# Nanobody replacements against a Pseudoalteromonas SpoVT-AbrB domain-containing protein

The surface covered by this nanobody consisted of the target's N-terminal strand, a helix with the loop leading into it, and part of a strand from much later in the chain. The target was a SpoVT-AbrB domain-containing protein from Pseudoalteromonas, possibly just one domain of it.

Target sequence: MFFKTTVWSSGKPNNITGAGFGIRIPKEIKENIFSEQWGHVLIKTNNHSFKVDITPGFWNKCNELRNPQIGLWLIENKLNHWKSGFPSEVGVEYLGSQDFKLTTI

Starting nanobody (VHH): QVQLQESGGGLVQAGGSLRLSCAASGNIGRIIMGGWYRQAPGKEREFVAGIFLESLRNYADSVKGRFTISRDNAKNTVYLQMNSLKPEDTAVYYCAVLVRDLSGGGELKDYWGQGTQVTVSS

Backbone model:
Amino acid sequence: MFFKTTVWSSGKPNNITGAGFGIRIPKEIKENIFSEQWGHVLIKTNNHSFKVDITPGFWNKCNELRNPQIGLWLIENKLNHWKSGFPSEVGVEYLGSQDFKLTTI
Amino acid sequence: QVQLQESGGGLVQAGGSLRLSCAASGNIGRIIMGGWYRQAPGKEREFVAGIFLESLRNYADSVKGRFTISRDNAKNTVYLQMNSLKPEDTAVYYCAVLVRDLSGGGELKDYWGQGTQVTVSS
């Protein structure tokens, strides 16, 4: 099952290492698909597969999956820059269990 | 067991309209996500439209402004209204839903329809 979402970045992301990047998880998706029992999710791309840890901050405050490997994928696809107020969009496919796939739109 | 019943496909002239329906039945909770996908001969399956719960809708760029996804929670049914159809829209259209399967302890599971043919003649 597929949904579109937006890229997140910190105030000063690293456009070489991918640090300070992530993707937003819409509140409805977080509340209805994610489990508080998950310590991580598995993120797949066309070329890579990697774990993204789920922290207490994800549940308590922030609706973002943050990881340098997400950042590197964004840089590879030229999604790490956008006009202010118009963040880059990405596709996310739920594959079942704790597995998600990132795609360009 | 959960089952999907697709309907509304067929043959239509270019510029015409069709409405696809996808009814979910069985011991299920609320549909969390509903979606439509399509596959033309010799091509990979592609996303067309998705709806999350009642309000968050996504569309492929190729169908934006022409197609509208909707749902009826009382009927556990997802719809795709397809307007201004083009020959390029010819494909088998698949419904998919993400639901909690209440028979199996409420796990999230994907269910897929068998597909309905849409043919748009020029």

Every effect described here came from a computed assessment of a predicted interface, so neither structures nor outcomes were measured. Numbering runs sequentially along each chain, without an antibody scheme. All replacements were in the binder, and each round was compared with the current lead, meaning the best design up to that point.

## Round 1: p.Ile32Val and p.Asp110Glu

Combining p.Ile32Val in CDR1 with p.Asp110Glu in CDR3 gave higher predicted affinity, and both were kept. The starting nanobody had no reliable placement on the target. Now Glu110 lay against target Met1 and hydrogen-bonded to its backbone, while Val32 grazed target Asn32 and Ile33. Glutamate's extra reach may have mattered, but neither replacement was tested alone.

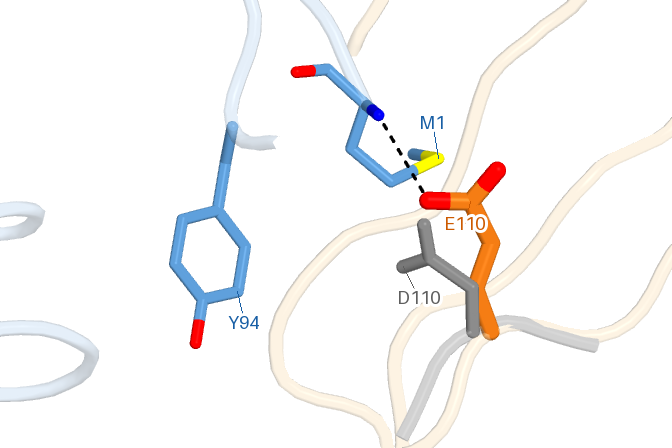
The p.Asp110Glu replacement, with the old side chain gray, the new one orange, and target Met1 and Tyr94 blue. Each close-up shows one of several predicted models, with close polar atoms joined by dashes; the description keeps to bonds found in a majority of the models.

## Round 2: p.Leu53Asp

The CDR2 replacement p.Leu53Asp ranked higher and joined the current lead. Leucine had rested on target Asn32, whereas aspartate only brushed target Glu28, and binder Val32 settled against target Asn32. Bringing two acids together hardly explained the gain, so the benefit may have come from how the loops sat on the helix.

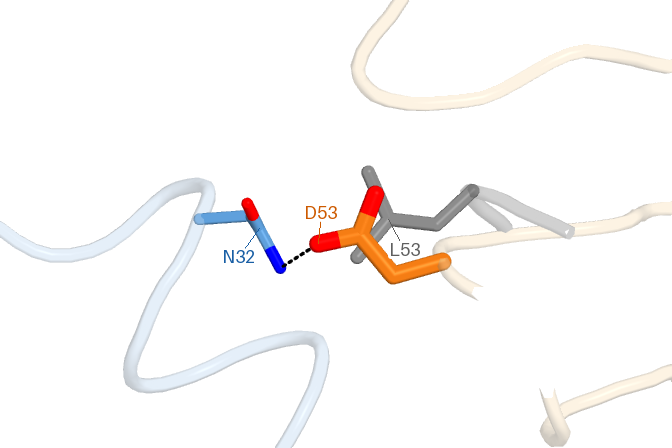
The p.Leu53Asp replacement beside target Asn32.

## Round 3: p.Leu56Met

With p.Leu56Met in CDR2, predicted affinity was essentially unchanged, and leucine stayed. Methionine preserved the packing against target Pro26 and Glu28 and also reached Ile29, while binder Phe52 picked up target Glu28. Either hydrophobic side chain apparently covered this spot adequately.

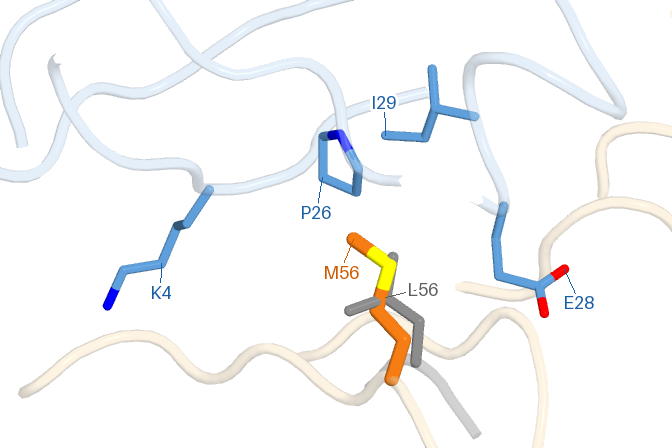
The p.Leu56Met replacement with target Lys4, Pro26, Glu28 and Ile29.

## Round 4: p.Leu98Asn and p.Arg100Lys

The CDR3 pair p.Leu98Asn and p.Arg100Lys was computed to be strongly unfavorable. In the current lead, Leu98 sat against target Ile33 and Tyr94, and Arg100 hydrogen-bonded to the backbone of target Asn32. The variant could not be placed with confidence. A polar amide would suit that hydrophobic patch poorly, and lysine keeps arginine's charge without its hydrogen-bonding geometry, so either could have contributed.

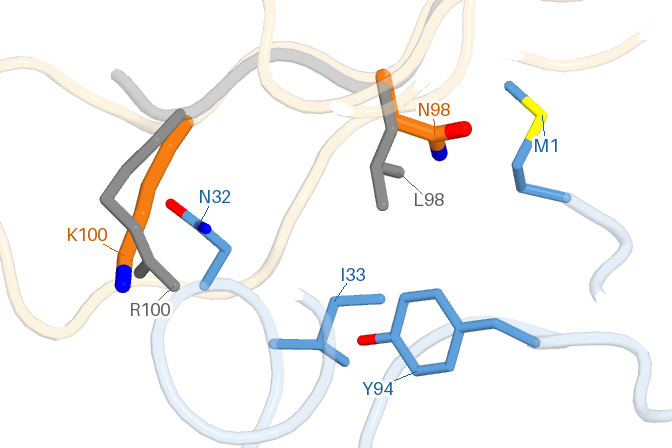
The p.Leu98Asn and p.Arg100Lys replacements with target Met1, Asn32, Ile33 and Tyr94.

## Round 5: p.Leu98Ile

The predicted effect of p.Leu98Ile was negative. Isoleucine retained target Tyr94 but traded target Ile33 for Met1. Since the two side chains are equal in size and similarly hydrophobic, shape was the likely issue: branching nearer the backbone may have cost the reach to the helix.

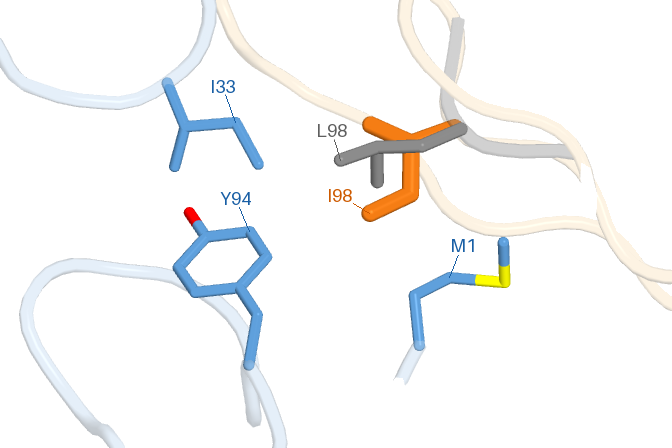
The p.Leu98Ile replacement among target Met1, Ile33 and Tyr94.

## Round 6: p.Arg100Asn

Introducing p.Arg100Asn lowered predicted affinity. Arginine's hydrogen bond to the backbone of target Asn32 disappeared, and asparagine found no lasting contact. Asparagine can donate hydrogen bonds too, but it lacks arginine's length and charge, either of which may have counted.

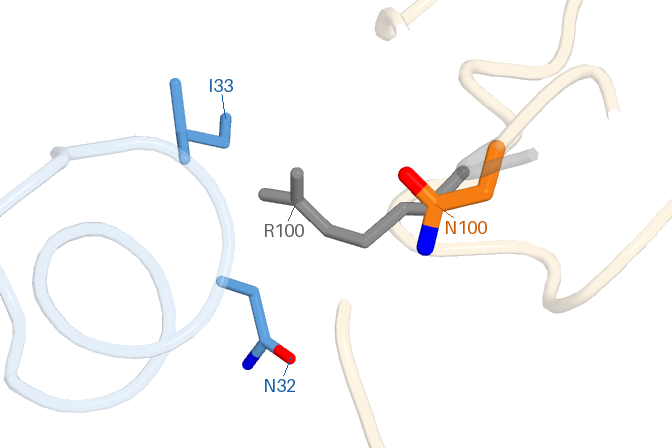
The p.Arg100Asn replacement near target Asn32 and Ile33.

## Round 7: p.Leu108Tyr

The variant carrying p.Leu108Tyr in CDR3 ranked far lower. Leu108 had shared target Ile33 and Tyr94 with binder Leu98, and with tyrosine no dependable binding arrangement emerged. A long, rigid ring probably did not fit where the branched aliphatic side chain had.

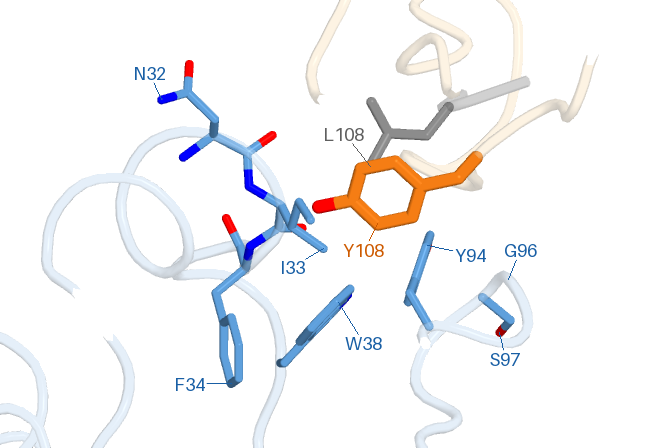
The p.Leu108Tyr variant laid onto the earlier design's pose, with target residues including Ile33, Phe34, Trp38 and Tyr94.

## Round 8: p.Asn58Asp and p.Glu110Leu

Together, p.Asn58Asp in CDR2 and p.Glu110Leu in CDR3 were expected to hurt. Asp58 kept the hydrogen bond to the backbone of target Lys4 but stopped packing against Phe3 and Lys4. Leu110 still touched target Met1, although its side chain could not form glutamate's hydrogen bond. Binder Phe52 also lost target Phe3, and binder Ala96 lost target Met1. The hold on the strand seemed to loosen, with each replacement's share unknown.

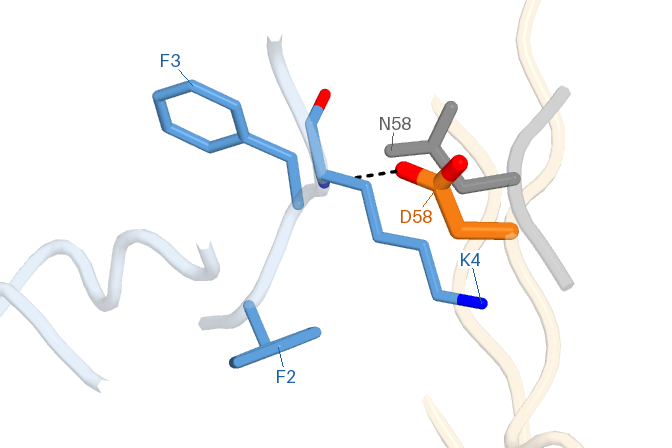
The p.Asn58Asp replacement alongside target Phe2, Phe3 and Lys4.

## Round 9: p.Phe52Trp

Predicted affinity was much lower with p.Phe52Trp in CDR2. Phenylalanine had leaned on target Phe3 and Ile29, bridging strand and helix, whereas tryptophan left the binder's position uncertain. The larger ring system plausibly crowded that junction.

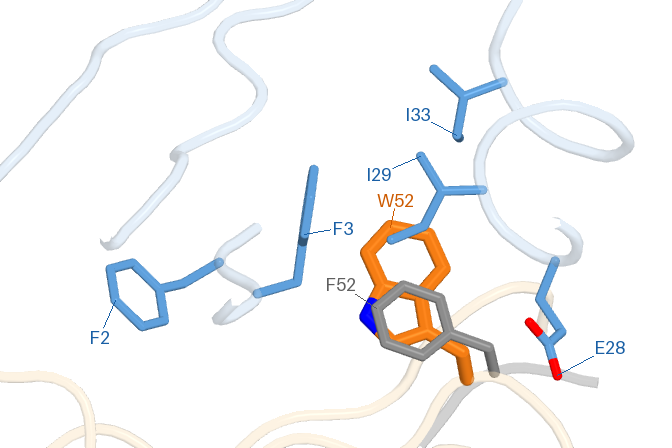
The p.Phe52Trp replacement with target Phe2, Phe3, Glu28, Ile29 and Ile33.

## Round 10: p.Ala96Tyr

At the base of CDR3, p.Ala96Tyr had a strongly negative predicted effect. Alanine's methyl group had fitted against target Met1, and the tyrosine variant yielded no convincing complex. Contact through so short a side chain suggested little room for a ring.

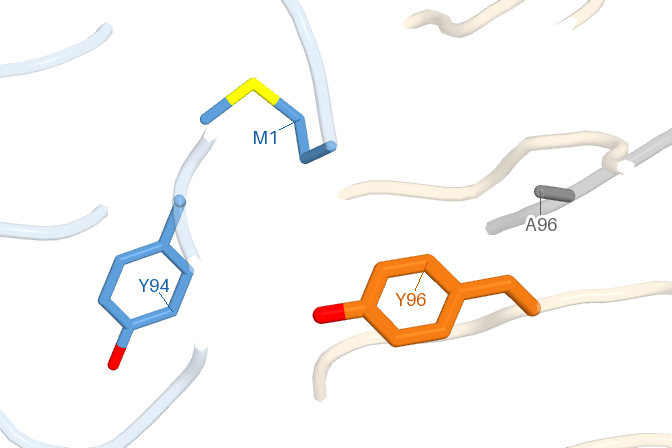
The p.Ala96Tyr replacement near target Met1 and Tyr94.

## Round 11: p.Ala96Ile

At the same position, p.Ala96Ile ranked far below the current lead. Alanine's contact with target Met1 again gave way to an uncertain placement. Isoleucine is chemically a good partner for methionine, so bulk was the likeliest problem it shared with tyrosine.

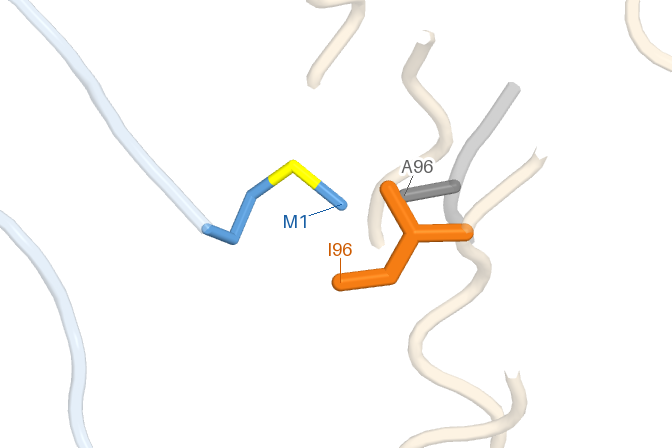
The p.Ala96Ile replacement next to target Met1.

## Round 12: p.Arg30Gly and p.Arg100Tyr

Pairing p.Arg30Gly in CDR1 with p.Arg100Tyr in CDR3 was computed to be unfavorable. Arg30 had hydrogen-bonded to target Asn32, whereas glycine made no persistent contact. Tyr100 bonded to the backbone of that same residue, as arginine had. The lost bond was one possible cause, but the pair also removed positive charge from both loops.

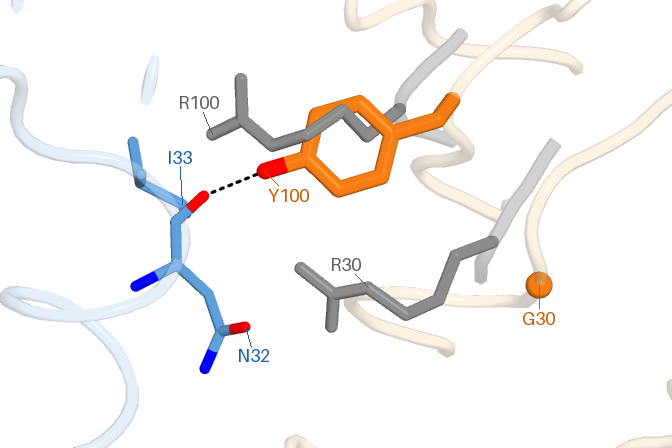
The p.Arg100Tyr and p.Arg30Gly replacements with target Asn32 and Ile33.

## Round 13: p.Arg100Tyr

On its own, p.Arg100Tyr ranked lower, so a decline did not require losing binder Arg30. The hydrogen bond to the backbone of target Asn32 survived, and binder Met33 gained packing with target Phe3, leaving the result unexplained by contacts. As asparagine had also ranked lower, arginine's charge or flexible reach may have mattered.

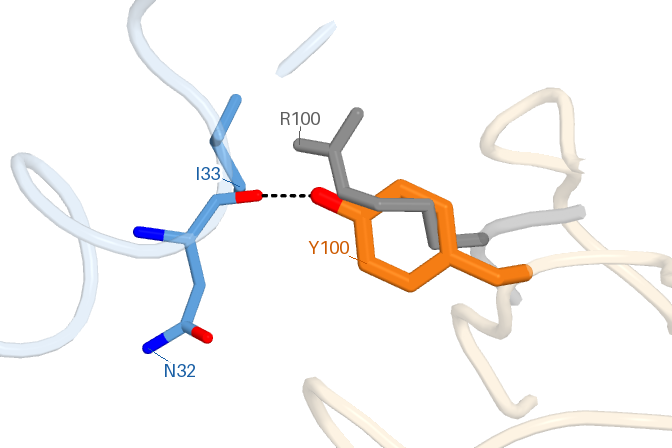
The p.Arg100Tyr replacement beside target Asn32 and Ile33.

## Round 14: p.Asp53Asn and p.Leu108Phe

The combination of p.Asp53Asn and p.Leu108Phe was expected to hurt badly. Asp53 had only skimmed target Glu28, while Leu108 had nestled against target Ile33 and Tyr94. The variant had no trustworthy pose. This echoed the earlier tyrosine at binder position 108 and suggested that rings fitted poorly there, although neutralizing Asp53 could also have contributed.

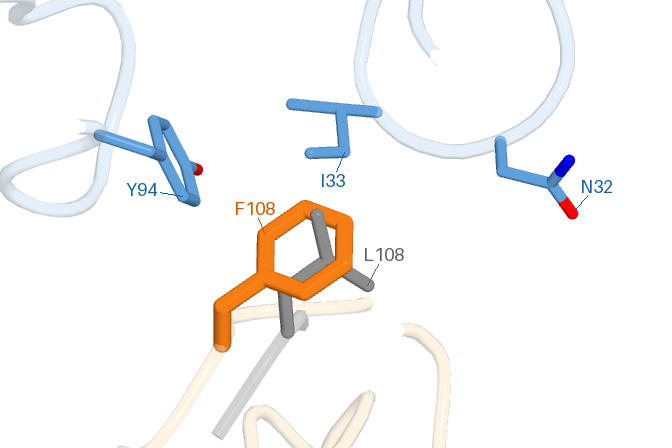
The p.Leu108Phe replacement with target Asn32, Ile33 and Tyr94.

## Round 15: p.Phe52Val

With p.Phe52Val, predicted affinity was much higher, and this variant became the current lead. Valine kept target Ile29 and exchanged target Phe3 for Glu28, while binder Met33 took over the packing against Phe3. Given tryptophan's result, a reasonable inference was that a compact hydrophobic residue let CDR2 sit closer to the helix without leaving the strand uncovered.

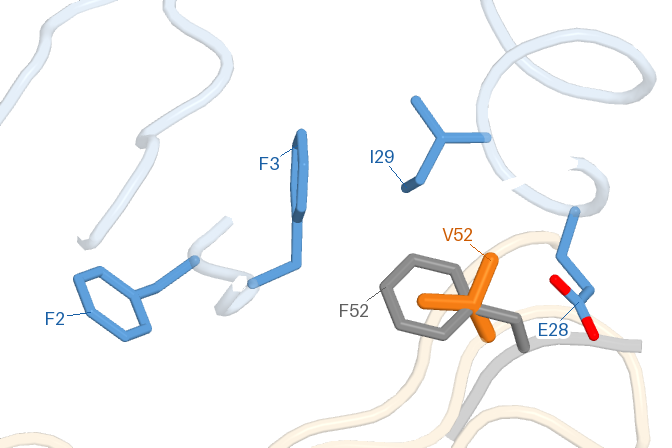
The p.Phe52Val replacement with target Phe2, Phe3, Glu28 and Ile29.

## Round 16: p.Val52Tyr and p.Asn58Gly

Making p.Val52Tyr and p.Asn58Gly together had a large negative predicted effect. Tyr52 contacted target Phe3 and Ile29, as phenylalanine had, and gave up Glu28. Gly58 lost asparagine's packing and hydrogen bond with target Lys4, and binder Ala96 came away from target Met1. Both the restored bulk and the missing strand anchor were plausible causes.

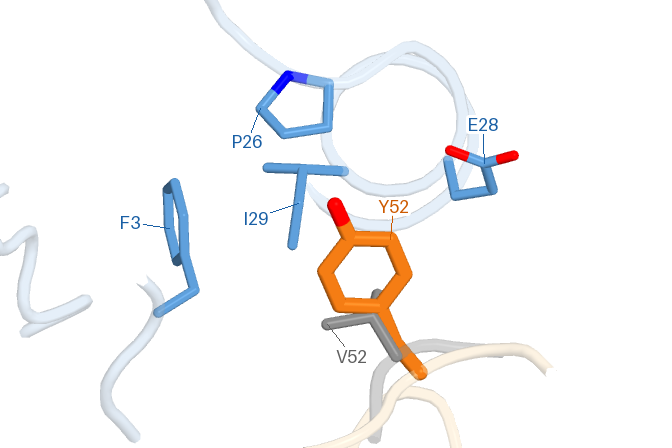
The p.Val52Tyr replacement with target Phe3, Pro26, Glu28 and Ile29.

## Round 17: p.Gly34Thr and p.Gly35Arg

The adjacent CDR1 replacements p.Gly34Thr and p.Gly35Arg ranked much lower. Both glycines had lightly touched target Met1. Thr34 made no stable contact, while Arg35 reached target Phe2 and binder Val32 gained target Ile33. However, binder Tyr37 lost its packing and hydrogen bond with target Phe2, and binder Met33 lost target Phe3. The added side chains may have pushed the strand off the framework.

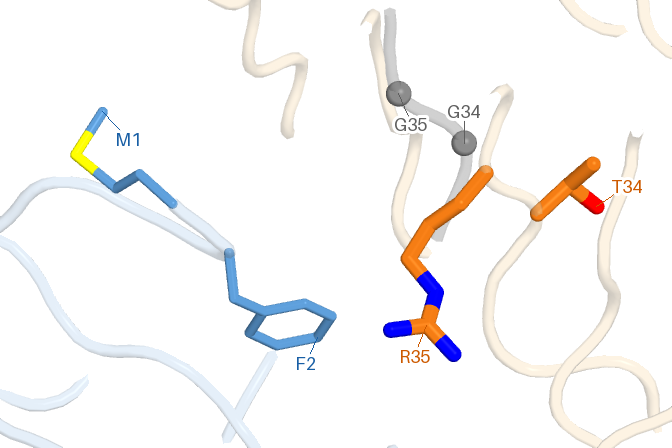
The p.Gly35Arg and p.Gly34Thr replacements near target Met1 and Phe2.

## Round 18: p.Asp53Thr and p.Leu56Lys

In CDR2, p.Asp53Thr with p.Leu56Lys was computed to be highly unfavorable. Asp53 by now packed against target Glu28, which threonine scarcely reached. Lys56 kept leucine's contacts with target Pro26 and Glu28 but formed no salt bridge. Binder Ser55 lost its hydrogen bond to target Glu28, and binder Val52 and Ala96 lost target Ile29 and Met1, respectively. Seemingly better charge matching apparently could not offset a disturbed fit.

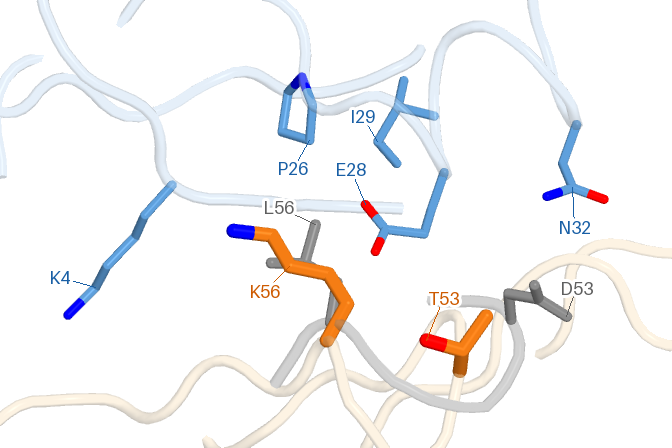
The p.Leu56Lys and p.Asp53Thr replacements with target Lys4, Pro26, Glu28, Ile29 and Asn32.

## Round 19: p.Ile28Phe

The predicted effect of p.Ile28Phe in CDR1 was roughly neutral, and isoleucine was retained. Neither side chain consistently touched the target, which probably explained the tolerance, although binder Met33 lost its contact with target Phe3.

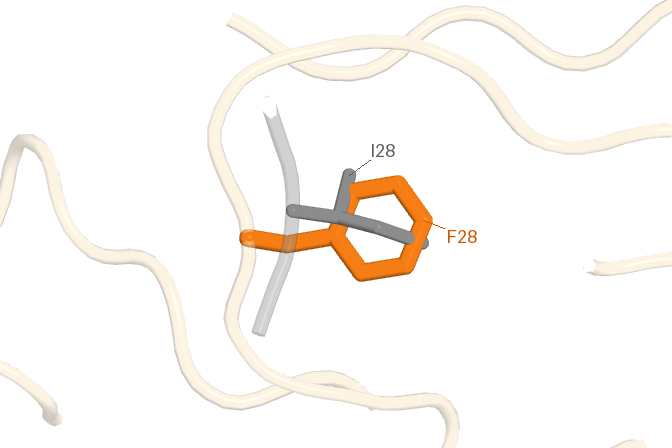
The p.Ile28Phe replacement, with no target residue close enough to draw.

## The design with p.Ile32Val, p.Phe52Val, p.Leu53Asp and p.Asp110Glu

The best design overall came from round 15 and included the replacements from rounds 1 and 2. It ranked far higher than the start, with moderate confidence in its predicted interface.

Final sequence: QVQLQESGGGLVQAGGSLRLSCAASGNIGRIVMGGWYRQAPGKEREFVAGIVDESLRNYADSVKGRFTISRDNAKNTVYLQMNSLKPEDTAVYYCAVLVRDLSGGGELKEYWGQGTQVTVSS

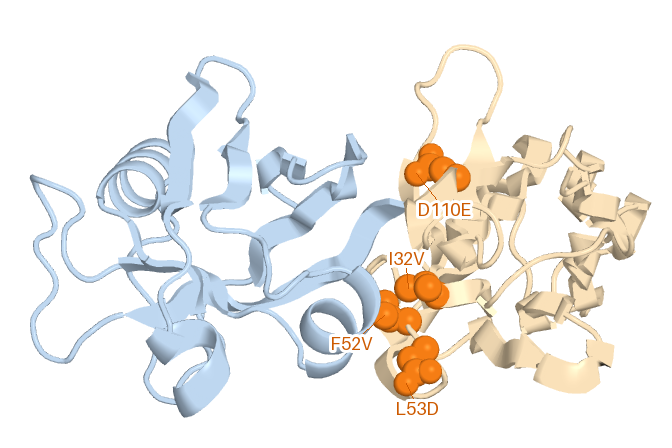
The whole final complex, with the target pale blue, the binder pale orange, and side chains differing from the start as orange spheres.

## What the predictions favored against this target

Along the target's strand from Met1 to Lys4, the predictions favored close packing combined with hydrogen bonds to the backbone, supplied by binder Glu110, Tyr37 and Asn58. Binder Met33 and Phe47 added hydrophobic cover, and binder Asp61 formed a salt bridge with target Lys4. Small residues were preferred facing target Met1, namely binder Ala96 and the Gly34 and Gly35 pair.

Against the helix and preceding loop, the preferred binder had a compact valine at 52, aspartate at 53, Ser55 bonding to target Glu28, and leucine or methionine at 56. Binder Arg100 was favored at target Asn32, as were binder Leu98 and Leu108 over target Ile33 and Tyr94.

The predictions argued against aromatic rings at binder positions 52 and 108, bulk at 96, isoleucine at 98, and giving up arginine at 100. Combinations that removed hydrogen bonds to the target's N-terminal strand also ranked lower.